Our target was a transcriptional regulator from Vibrionaceae, with this sequence: MTLDTWLVSISNWYEAKQYDQIETLETLLYSAPNSVWGPALTDDQSKAIACWLDGCLRVFEHTKYHNTKKAYQTLQYASAKLEVAAFNSAADIDIKDWCLKRLQHLTVLSLEFCNQQQDQSTWNKKAHSLIEMHVKLMASLSWNESLNSSNTPNLMSPH

The starting binder was this 120-residue nanobody: ELQLVESGGGLVQAGGSLTVSCAASGRLFSMYAVGWSRQAPGKERELVAGINVADAPTYADTVKGRFTISRDNAKNTLYLQMNSLKPEDTAMYYCAAGQPGRLGRRVDYWGQGTQVTVSG

Structure prediction before any mutation:
């Protein structure tokens, strides 16, 4: 599927206002073309990655109480795509920065979701794996950012 | 990086109207959910209105029917049209940009704010 065709399809899903049709949305999200995540920054790519992430969050929100496996898989799918994009040396720096911030937010959301589940033996293992991956990711990013250190504090929200 | 600068605040009589604007700088305005929060003296900041990447607006109950949010991606600008203003609308109004979806706890960027004062 080309980026243009995919954008038409996802836009049609939003315009139809059939938000209960999560299976249709999910099919579109997993068929998104690779150019959604860069490396080039274009107007179409920018809209596509934002709509794709919004779609992932809608699938998560719709499924989080009655299909916890799908809800978690959707967050992990989104996180994996954002990670690949954030560490792609060929990608535009603005895409990489946006992806890193979204990845941090998804990690917090994933941890909150794991802590809310009744089966703690299973979900604690997932939470520990997320923490380990997050620590490794942040250590890698802090080393690179300290080489270019110009810190702007986020005064109003944790990141 | 996205920088947000609000304008258009001022003093207005109760029952009057005012539009505040937020100019965004940076290449990625369309990638963010954007919105307006406000903070009155002695109160916590509250979300007033938000608009997603799919341009679907949401409003706090206290402003629904009186306020209209809109965005112009070509101009990198977010607007809040405020009608039927009340003294309780007096606050510092902040532009916000964050993760796609419902703008809420996860704000990446805040503006410096613009003061709106409604005199009765």
């Amino acid at each position: 599927m080309t980026l243009d065709t995919w954008l038409v399809s996802i836009s049609n899903w939003y315009e139809a206002k059939q938000y209960d049709q999560i299976e249709t949305l999910e099919t579109l999200l997993y068929s998104a073309p690779n150019s959604v995540w860069g490396p080039a920054l274009t107007d179409d790519q920018s809209k596509a990655i934002a709509c794709w992430l919004d779609g992932c969050l809608r699938v998560f929100e719709h499924t989080k109480y009655h299909n916890t496996k799908k809800a978690y898989q959707t967050l992990q799918y989104a996180s994996a795509k954002l990670e690949v994009a954030a560490f792609n040396s060929a990608a535009d720096i603005d895409i990489k920065d946006w992806c890193l911030k979204r990845l941090q937010h998804l990690t917090v959301l994933s941890l909150e979701f794991c802590n809310q589940q009744q089966d703690q033996s299973t979900w604690n293992k997932k939470a520990h794996s997320l923490i380990e991956m997050h620590v490794k990711l942040m250590a890698s990013l802090s080393w690179n950012e300290s080489l270019n250190s110009s810190n702007t504090p986020n005064l109003m929200s944790p990141h | 990086e996205l920088q947000l600068v609000e304008s258009g605040g001022g003093l207005v009589q109760a029952g009057g109207s005012l539009t505040v604007s937020c100019a965004a700088s940076g290449r990625l305005f369309s990638m963010y959910a954007v919105g307006w929060s406000r903070q009155a003296p002695g109160k916590e900041r509250e979300l007033v209105a938000g608009i997603n990447v799919a341009d679907a607006p949401t409003y706090a109950d206290t402003v629904k029917g009186r306020f209209t949010i809109s965005r112009d991606n070509a101009k990198n600008t977010l607007y809040l049209q405020m009608n039927s203003l009340k003294p309780e609308d007096t606050a510092m109004y902040y532009c916000a940009a964050g993760q796609p979806g419902r703008l809420g706890r996860r704000v990446d960027y805040w503006g410096q704010g613009t003061q709106v004062t409604v005199s009765g």

The site was mostly helical. It offered nonpolar surface at target Tyr14, Ala50, Cys51, Leu57 and Trp98, among charged residues such as Lys47, Asp54, Arg58, Asp92 and Arg102. The nanobody reached it with all three binding loops, CDR1, CDR2 and CDR3. Numbering here is sequential along each chain and follows no antibody scheme. Every structure and binding effect was predicted by computation, and none was measured in a laboratory. Each trial was built on the best design so far, the incumbent, and compared with it.

The first trial, Val107Tyr/Asp108Gln in CDR3, made predicted binding much weaker. Binder Val107 had only grazed target Ser157, but binder Asp108 had formed a salt bridge with target Arg102. The variant could not be placed on the target reliably. Losing the negative charge was a plausible cause, though the bulky tyrosine may also have contributed.

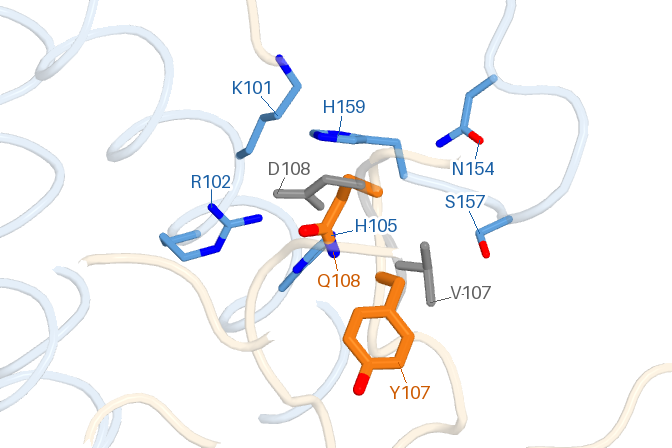
Val107Tyr/Asp108Gln is laid onto the earlier pose near target Arg102, His105 and Ser157, with old side chains gray, new ones orange and target residues blue. In every panel, a dashed line is a polar contact in that particular model; the text follows the consensus of the predictions, so the two can differ.

Next came Gly101Phe/Arg102Glu, also in CDR3, and the modelled interaction got stronger. Binder Gly101 had made a backbone hydrogen bond to target Asp54, whereas neither new residue held a consistent contact. The nanobody shifted, bringing its Met31 against target Ile95 while its Gln99 and Pro100 lost some packing. These contacts did not explain the gain, and neither change could be credited alone. The pair was carried forward.

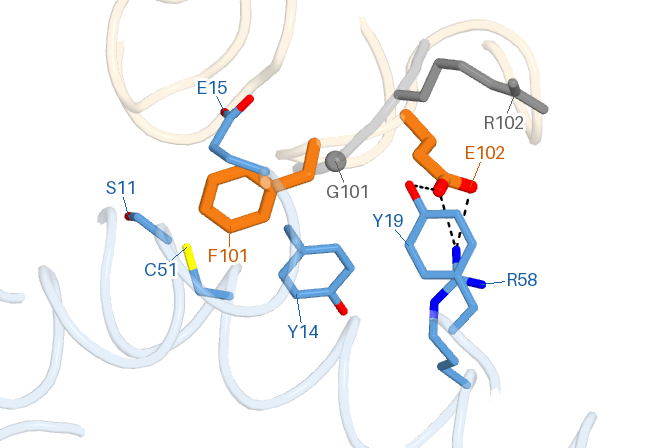
Gly101Phe/Arg102Glu is shown near target Tyr14, Tyr19 and Arg58, with the old binder laid onto the new pose.

Val53Asp/Phe101Val, spanning CDR2 and CDR3, was predicted to impair binding severely. Binder Val53 had rested on target Cys51, while binder Phe101 had no regular partner, and after the changes no dependable pose emerged. A carboxylate is costly to strip of water and press against nonpolar surface, so the aspartate was a reasonable suspect, although it was not tested separately.

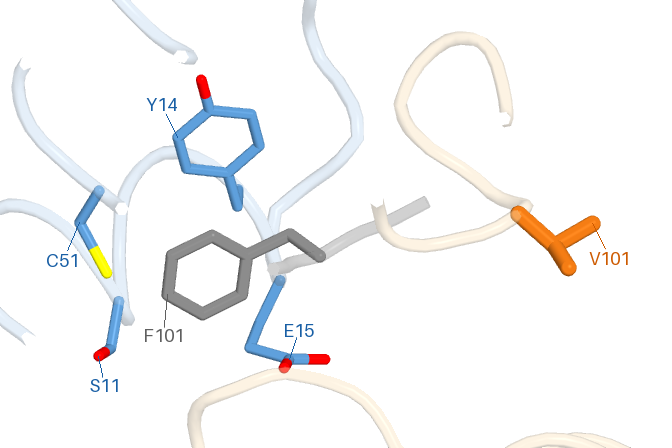
Phe101Val is laid onto the earlier pose near target Ser11, Tyr14, Glu15 and Cys51.

With Ala56Ser/Gly98Ala, predicted binding was stronger. In CDR2, the serine hydroxyl formed a hydrogen bond to target Lys17, which an alanine side chain cannot offer. Position 98 in CDR3 made no lasting contact before or after, but nearby binder Gln99 gained packing and a hydrogen bond with target Arg102, and binder Pro100 returned to target Trp98. Replacing a flexible glycine may have steadied the loop. Both changes entered the incumbent, their separate contributions unknown.

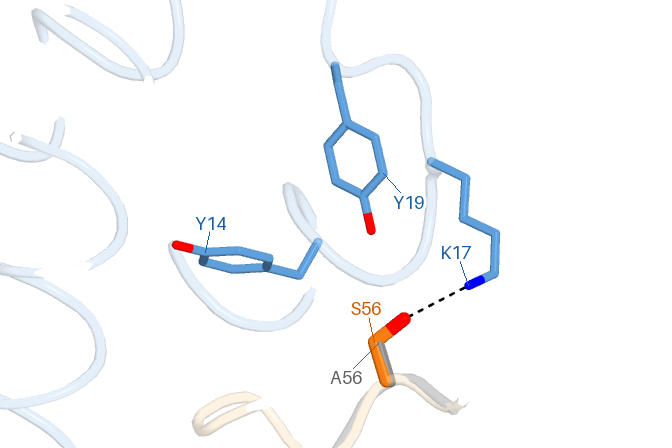
Ala56Ser is shown with target Tyr14, Lys17 and Tyr19, with the old binder laid onto the new pose.

The single CDR2 change Asn52Thr was expected to hurt binding a great deal. The asparagine had only brushed target Tyr14, Tyr19 and Arg58, and threonine settled against that Tyr14. Binder Arg106 also gained target His105, but binder Pro100 and Phe101 lost their packing on target Ala50 and Asp54, respectively. Threonine branches close to the backbone and may have disturbed how the neighbouring loop sat.

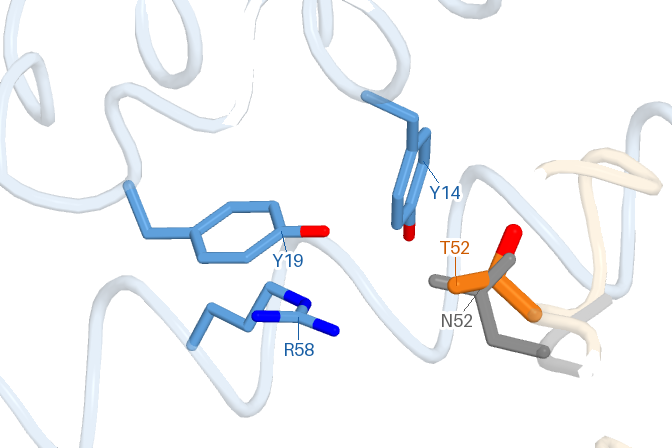
Asn52Thr is shown beside target Tyr14, Tyr19 and Arg58.

Leu28Ile/Asp55Leu left the modelled interaction far weaker. In CDR1, Leu28 had lain against target Leu41, Asp94 and Trp98, of which isoleucine kept only Asp94. In CDR2, Asp55 gave up a salt bridge with target Lys47 for a leucine that scarcely reached target Tyr14 and Glu15. Either the poorer fit or the missing charge pair could have been responsible.

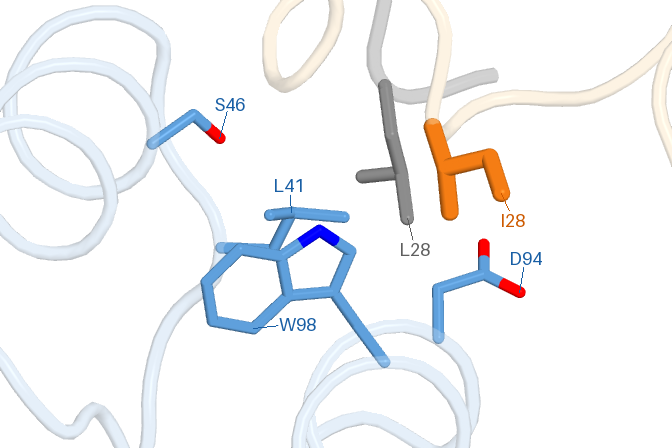
Leu28Ile is shown among target Leu41, Ser46, Asp94 and Trp98.

The CDR2 pair Val53Lys/Ser56Asn also weakened predicted binding sharply. Binder Val53 had nestled against target Ala50, Cys51 and Asp54, and binder Ser56 had hydrogen-bonded to target Lys17. The variant found no convincing placement. Lysine might seem a good partner for target Asp54, but a long, charged chain probably suited this compact patch poorly. The asparagine's share remained unknown.

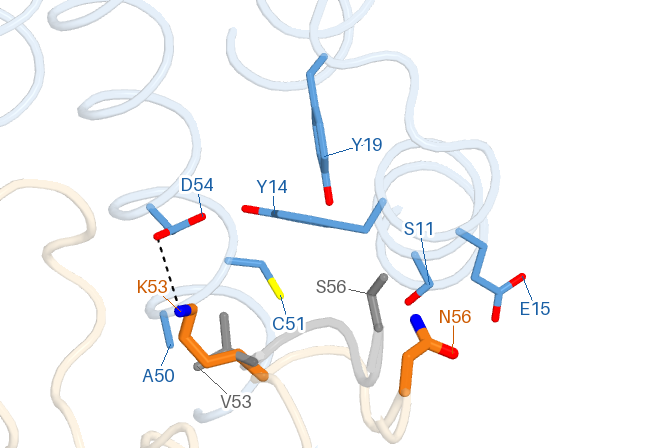
Val53Lys/Ser56Asn is shown with target Tyr14, Tyr19, Ala50, Cys51 and Asp54.

Ser56Glu, on its own, was predicted to impair binding. The hydrogen bond to target Lys17 became a salt bridge, and the glutamate added a hydrogen bond to target Tyr19. Binder Arg106 and Asp108 gained contacts too, so the contacts did not account for the decline. Perhaps the new pairing failed to repay the cost of immobilizing and partly dehydrating a glutamate.

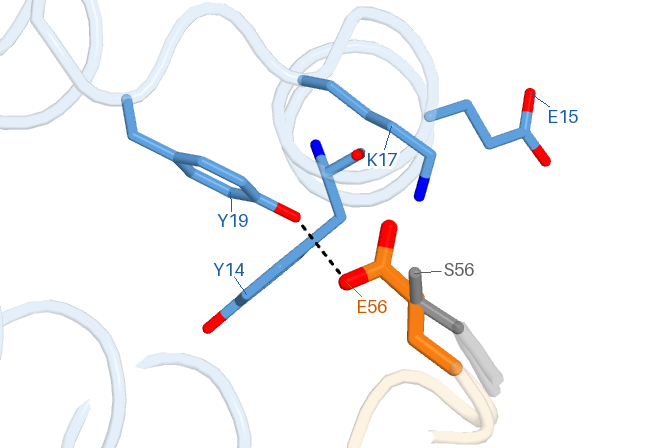
Ser56Glu is shown near target Tyr14, Glu15, Lys17 and Tyr19.

Predicted binding was weaker with Asp55Gly/Phe101Leu. Glycine removed the CDR2 salt bridge to target Lys47. By now the incumbent's Phe101 lay across target Asp54, Leu57, Arg58 and Glu61, with a backbone hydrogen bond to that Asp54, and leucine retained only the packing on Leu57 and Arg58. CDR1 lost packing as well. Together, these losses apparently outweighed a new hydrogen bond from binder Ser56 to target Tyr19.

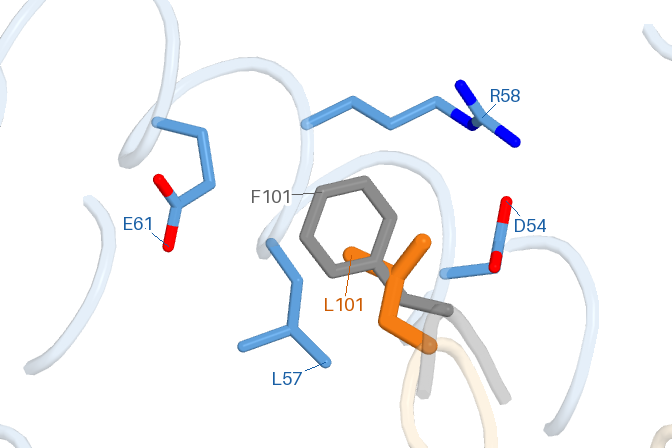
Phe101Leu is shown against target Asp54, Leu57, Arg58 and Glu61.

Leu28Trp/Pro100Asn left predicted binding about the same. In CDR1, tryptophan lost target Trp98 but added packing on target Ser46 and a hydrogen bond to target Asp92. In CDR3, asparagine traded proline's packing on target Ala50, Asp54 and Trp98 for a hydrogen bond to that Asp54. Binder Glu102 gained a salt bridge with target Arg58, while binder Phe101 let go of target Asp54 and Leu57. Gains and losses may have cancelled, and the incumbent stayed.

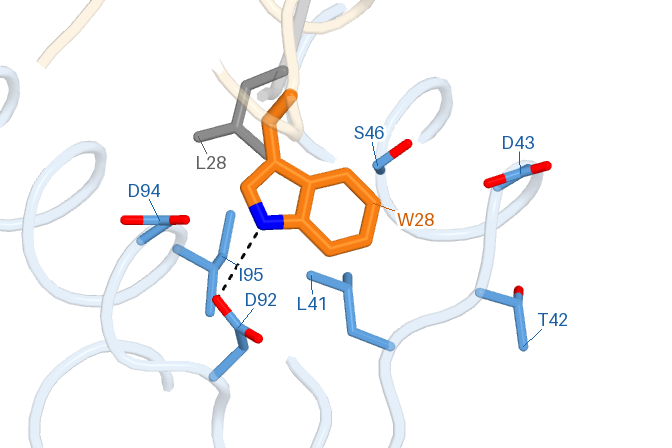
Leu28Trp is shown with target Leu41, Ser46, Asp92 and Asp94.

The CDR3 changes Gln99Glu/Phe101Leu were expected to hurt binding. Binder Gln99 had both packed against target Arg102 and hydrogen-bonded to it, and glutamate made a salt bridge instead. Binder Leu101 touched target Leu57 and His105, losing the ring's wider coverage and the backbone hydrogen bond. Both trials containing this leucine had fared worse, which suggested a preference for phenylalanine without isolating it.

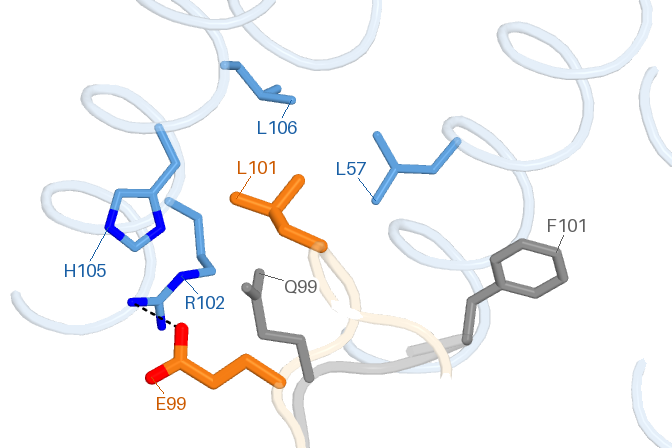
Gln99Glu/Phe101Leu is shown near target Leu57, Arg102 and His105, with the old binder laid onto the new pose.

With Val53Ala, the modelled interaction got much weaker. Where valine had covered target Ala50, Cys51 and Asp54, alanine merely skimmed target Lys47. The nanobody moved: its Ser30 found target Asp43, but its Ala54 left target Tyr14 and its Leu28 left target Asp94. The valine's two methyl groups seemed to help position the whole binder.

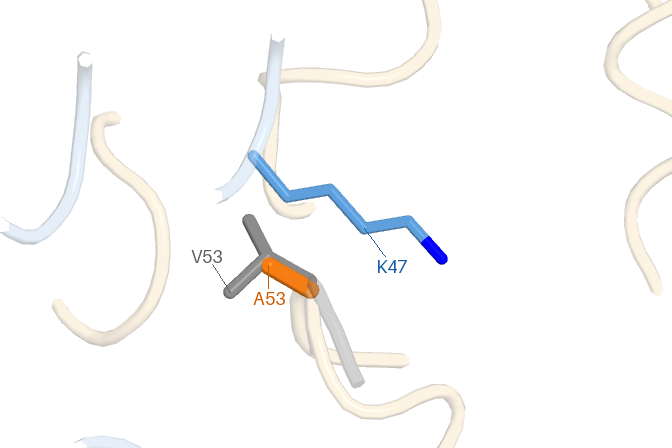
Val53Ala is shown near target Lys47, with the old binder laid onto the new pose.

Phe101Trp made predicted binding weaker. The larger ring made only glancing contact with target Asp54 and Leu57, in place of phenylalanine's broad packing and backbone hydrogen bond, although binder Asn52 gained target Tyr14. Being aromatic was evidently insufficient, and the shape of the phenyl ring probably fitted this helix better.

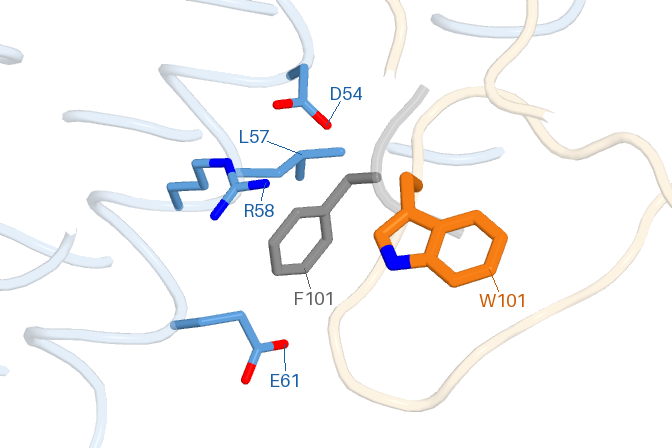
Phe101Trp is shown against target Asp54, Leu57, Arg58 and Glu61.

Gln99Pro, in CDR3, was predicted to improve binding. Proline kept the packing against target Arg102 but gave up glutamine's hydrogen bond, and binder Leu28 lost touch with target Leu41. No added contact explained the gain. Proline restricts the backbone, so beside binder Pro100 it may have held the loop nearer its bound shape, as flexible glutamine or glutamate would not. This variant became the incumbent.

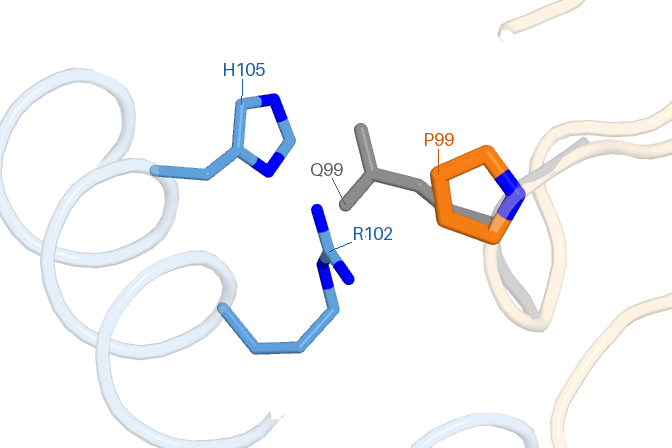
Gln99Pro is shown beside target Arg102 and His105.

Met31Phe/Pro57Trp gave much weaker predicted binding. In CDR1, phenylalanine kept methionine's contacts with target Ser46 and Trp98 and added target Leu41, Ile49 and Ile95. In CDR2, tryptophan lost the backbone hydrogen bond from binder Pro57 to target Lys17. The binder also shifted, breaking its Arg27 salt bridge to target Asp92, its Pro100 packing on target Trp98 and its Phe101 hydrogen bond to target Asp54. Either bulky residue could have displaced it.

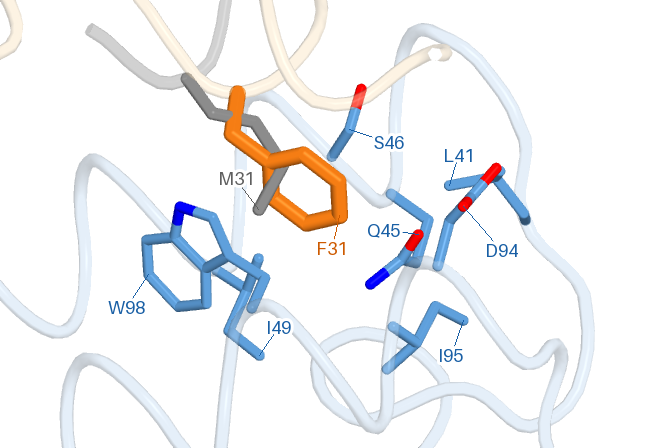
Met31Phe is shown among target Leu41, Ser46, Ile49, Ile95 and Trp98.

Val53His was expected to hurt binding badly. Histidine still met target Ala50 and Cys51, though no longer Asp54, and CDR1 even gained packing, so the contacts hardly explained so large a drop. Alongside the alanine, aspartate and lysine variants, it suggested that this position needed both the size and the nonpolar character of valine.

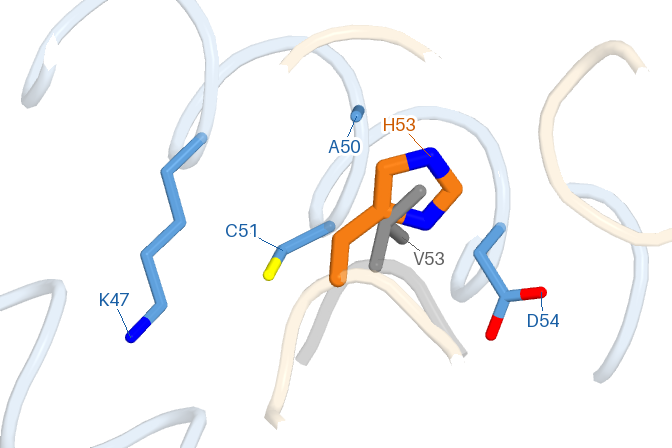
Val53His is shown with target Lys47, Ala50, Cys51 and Asp54.

Tyr32Arg, in CDR1, was predicted to impair binding greatly. The tyrosine had leaned on target Trp98, and with arginine no trustworthy pose was found. The likely costs were the loss of aromatic packing and the arrival of a positive charge near target Arg102.

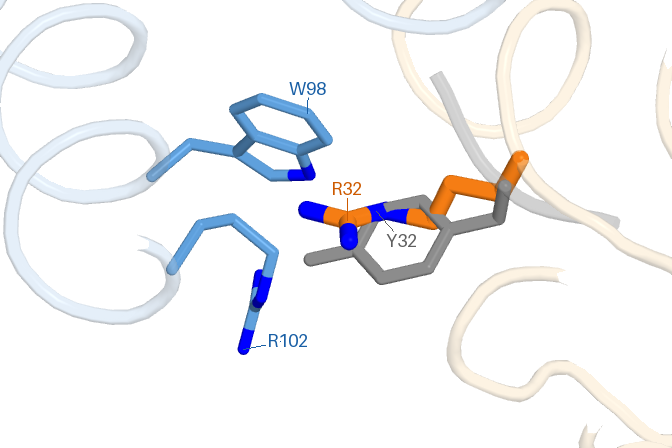
Tyr32Arg is laid onto the earlier pose beside target Trp98 and Arg102.

The best design overall therefore carried Ala56Ser/Gly98Ala/Gln99Pro/Gly101Phe/Arg102Glu. Its predicted binding was far stronger than that of the starting nanobody, and its interface was modelled with confidence.

This was its sequence: ELQLVESGGGLVQAGGSLTVSCAASGRLFSMYAVGWSRQAPGKERELVAGINVADSPTYADTVKGRFTISRDNAKNTLYLQMNSLKPEDTAMYYCAAAPPFELGRRVDYWGQGTQVTVSG

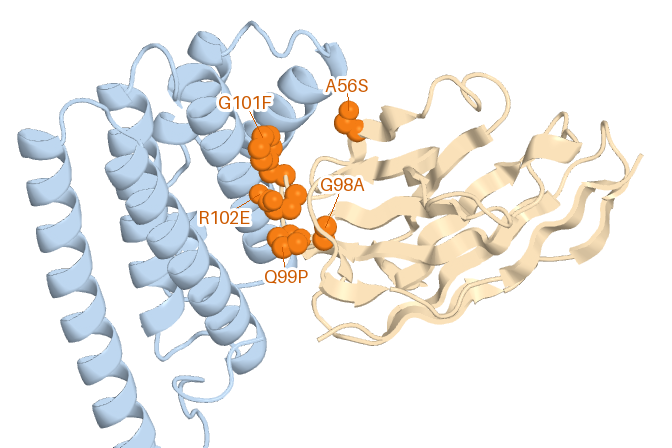
The whole final complex is shown with the target pale blue, the binder pale orange and the side chains that differ from the start as orange spheres.

So what did this target want from a binder? The predictions favored closely fitted nonpolar contacts. Binder Leu28, Met31, Tyr32 and Pro100 gathered around target Trp98, although tryptophan at 28 and asparagine at 100 were tolerated together. A compact valine at binder position 53 suited target Ala50 and Cys51, with binder Ala54 against target Tyr14. In CDR3, the predictions favored proline at 99 against target Arg102, and phenylalanine at 101 along the helix from target Asp54 to Glu61.

Polar contacts completed the interface: salt bridges from binder Arg27 to target Asp92 and from binder Asp55 to target Lys47, and hydrogen bonds from the binder Pro57 backbone to target Lys17 and from binder Arg106 to target His105. Binder Ser56, Ala98 and Glu102 arrived in favorable pairs but held no steady contact in the final model.

On the binder, the predictions argued against shrinking Val53 or making it polar, and against arginine at 32, threonine at 52, glutamate at 56 or tryptophan at 101. With less certainty, because the changes came in pairs, they disfavored removing the acids at 55 and 108 or adding bulk at 31 and 57. Above all, they favored keeping the three loops seated together, since extra contacts at one position often came with weaker predicted binding overall.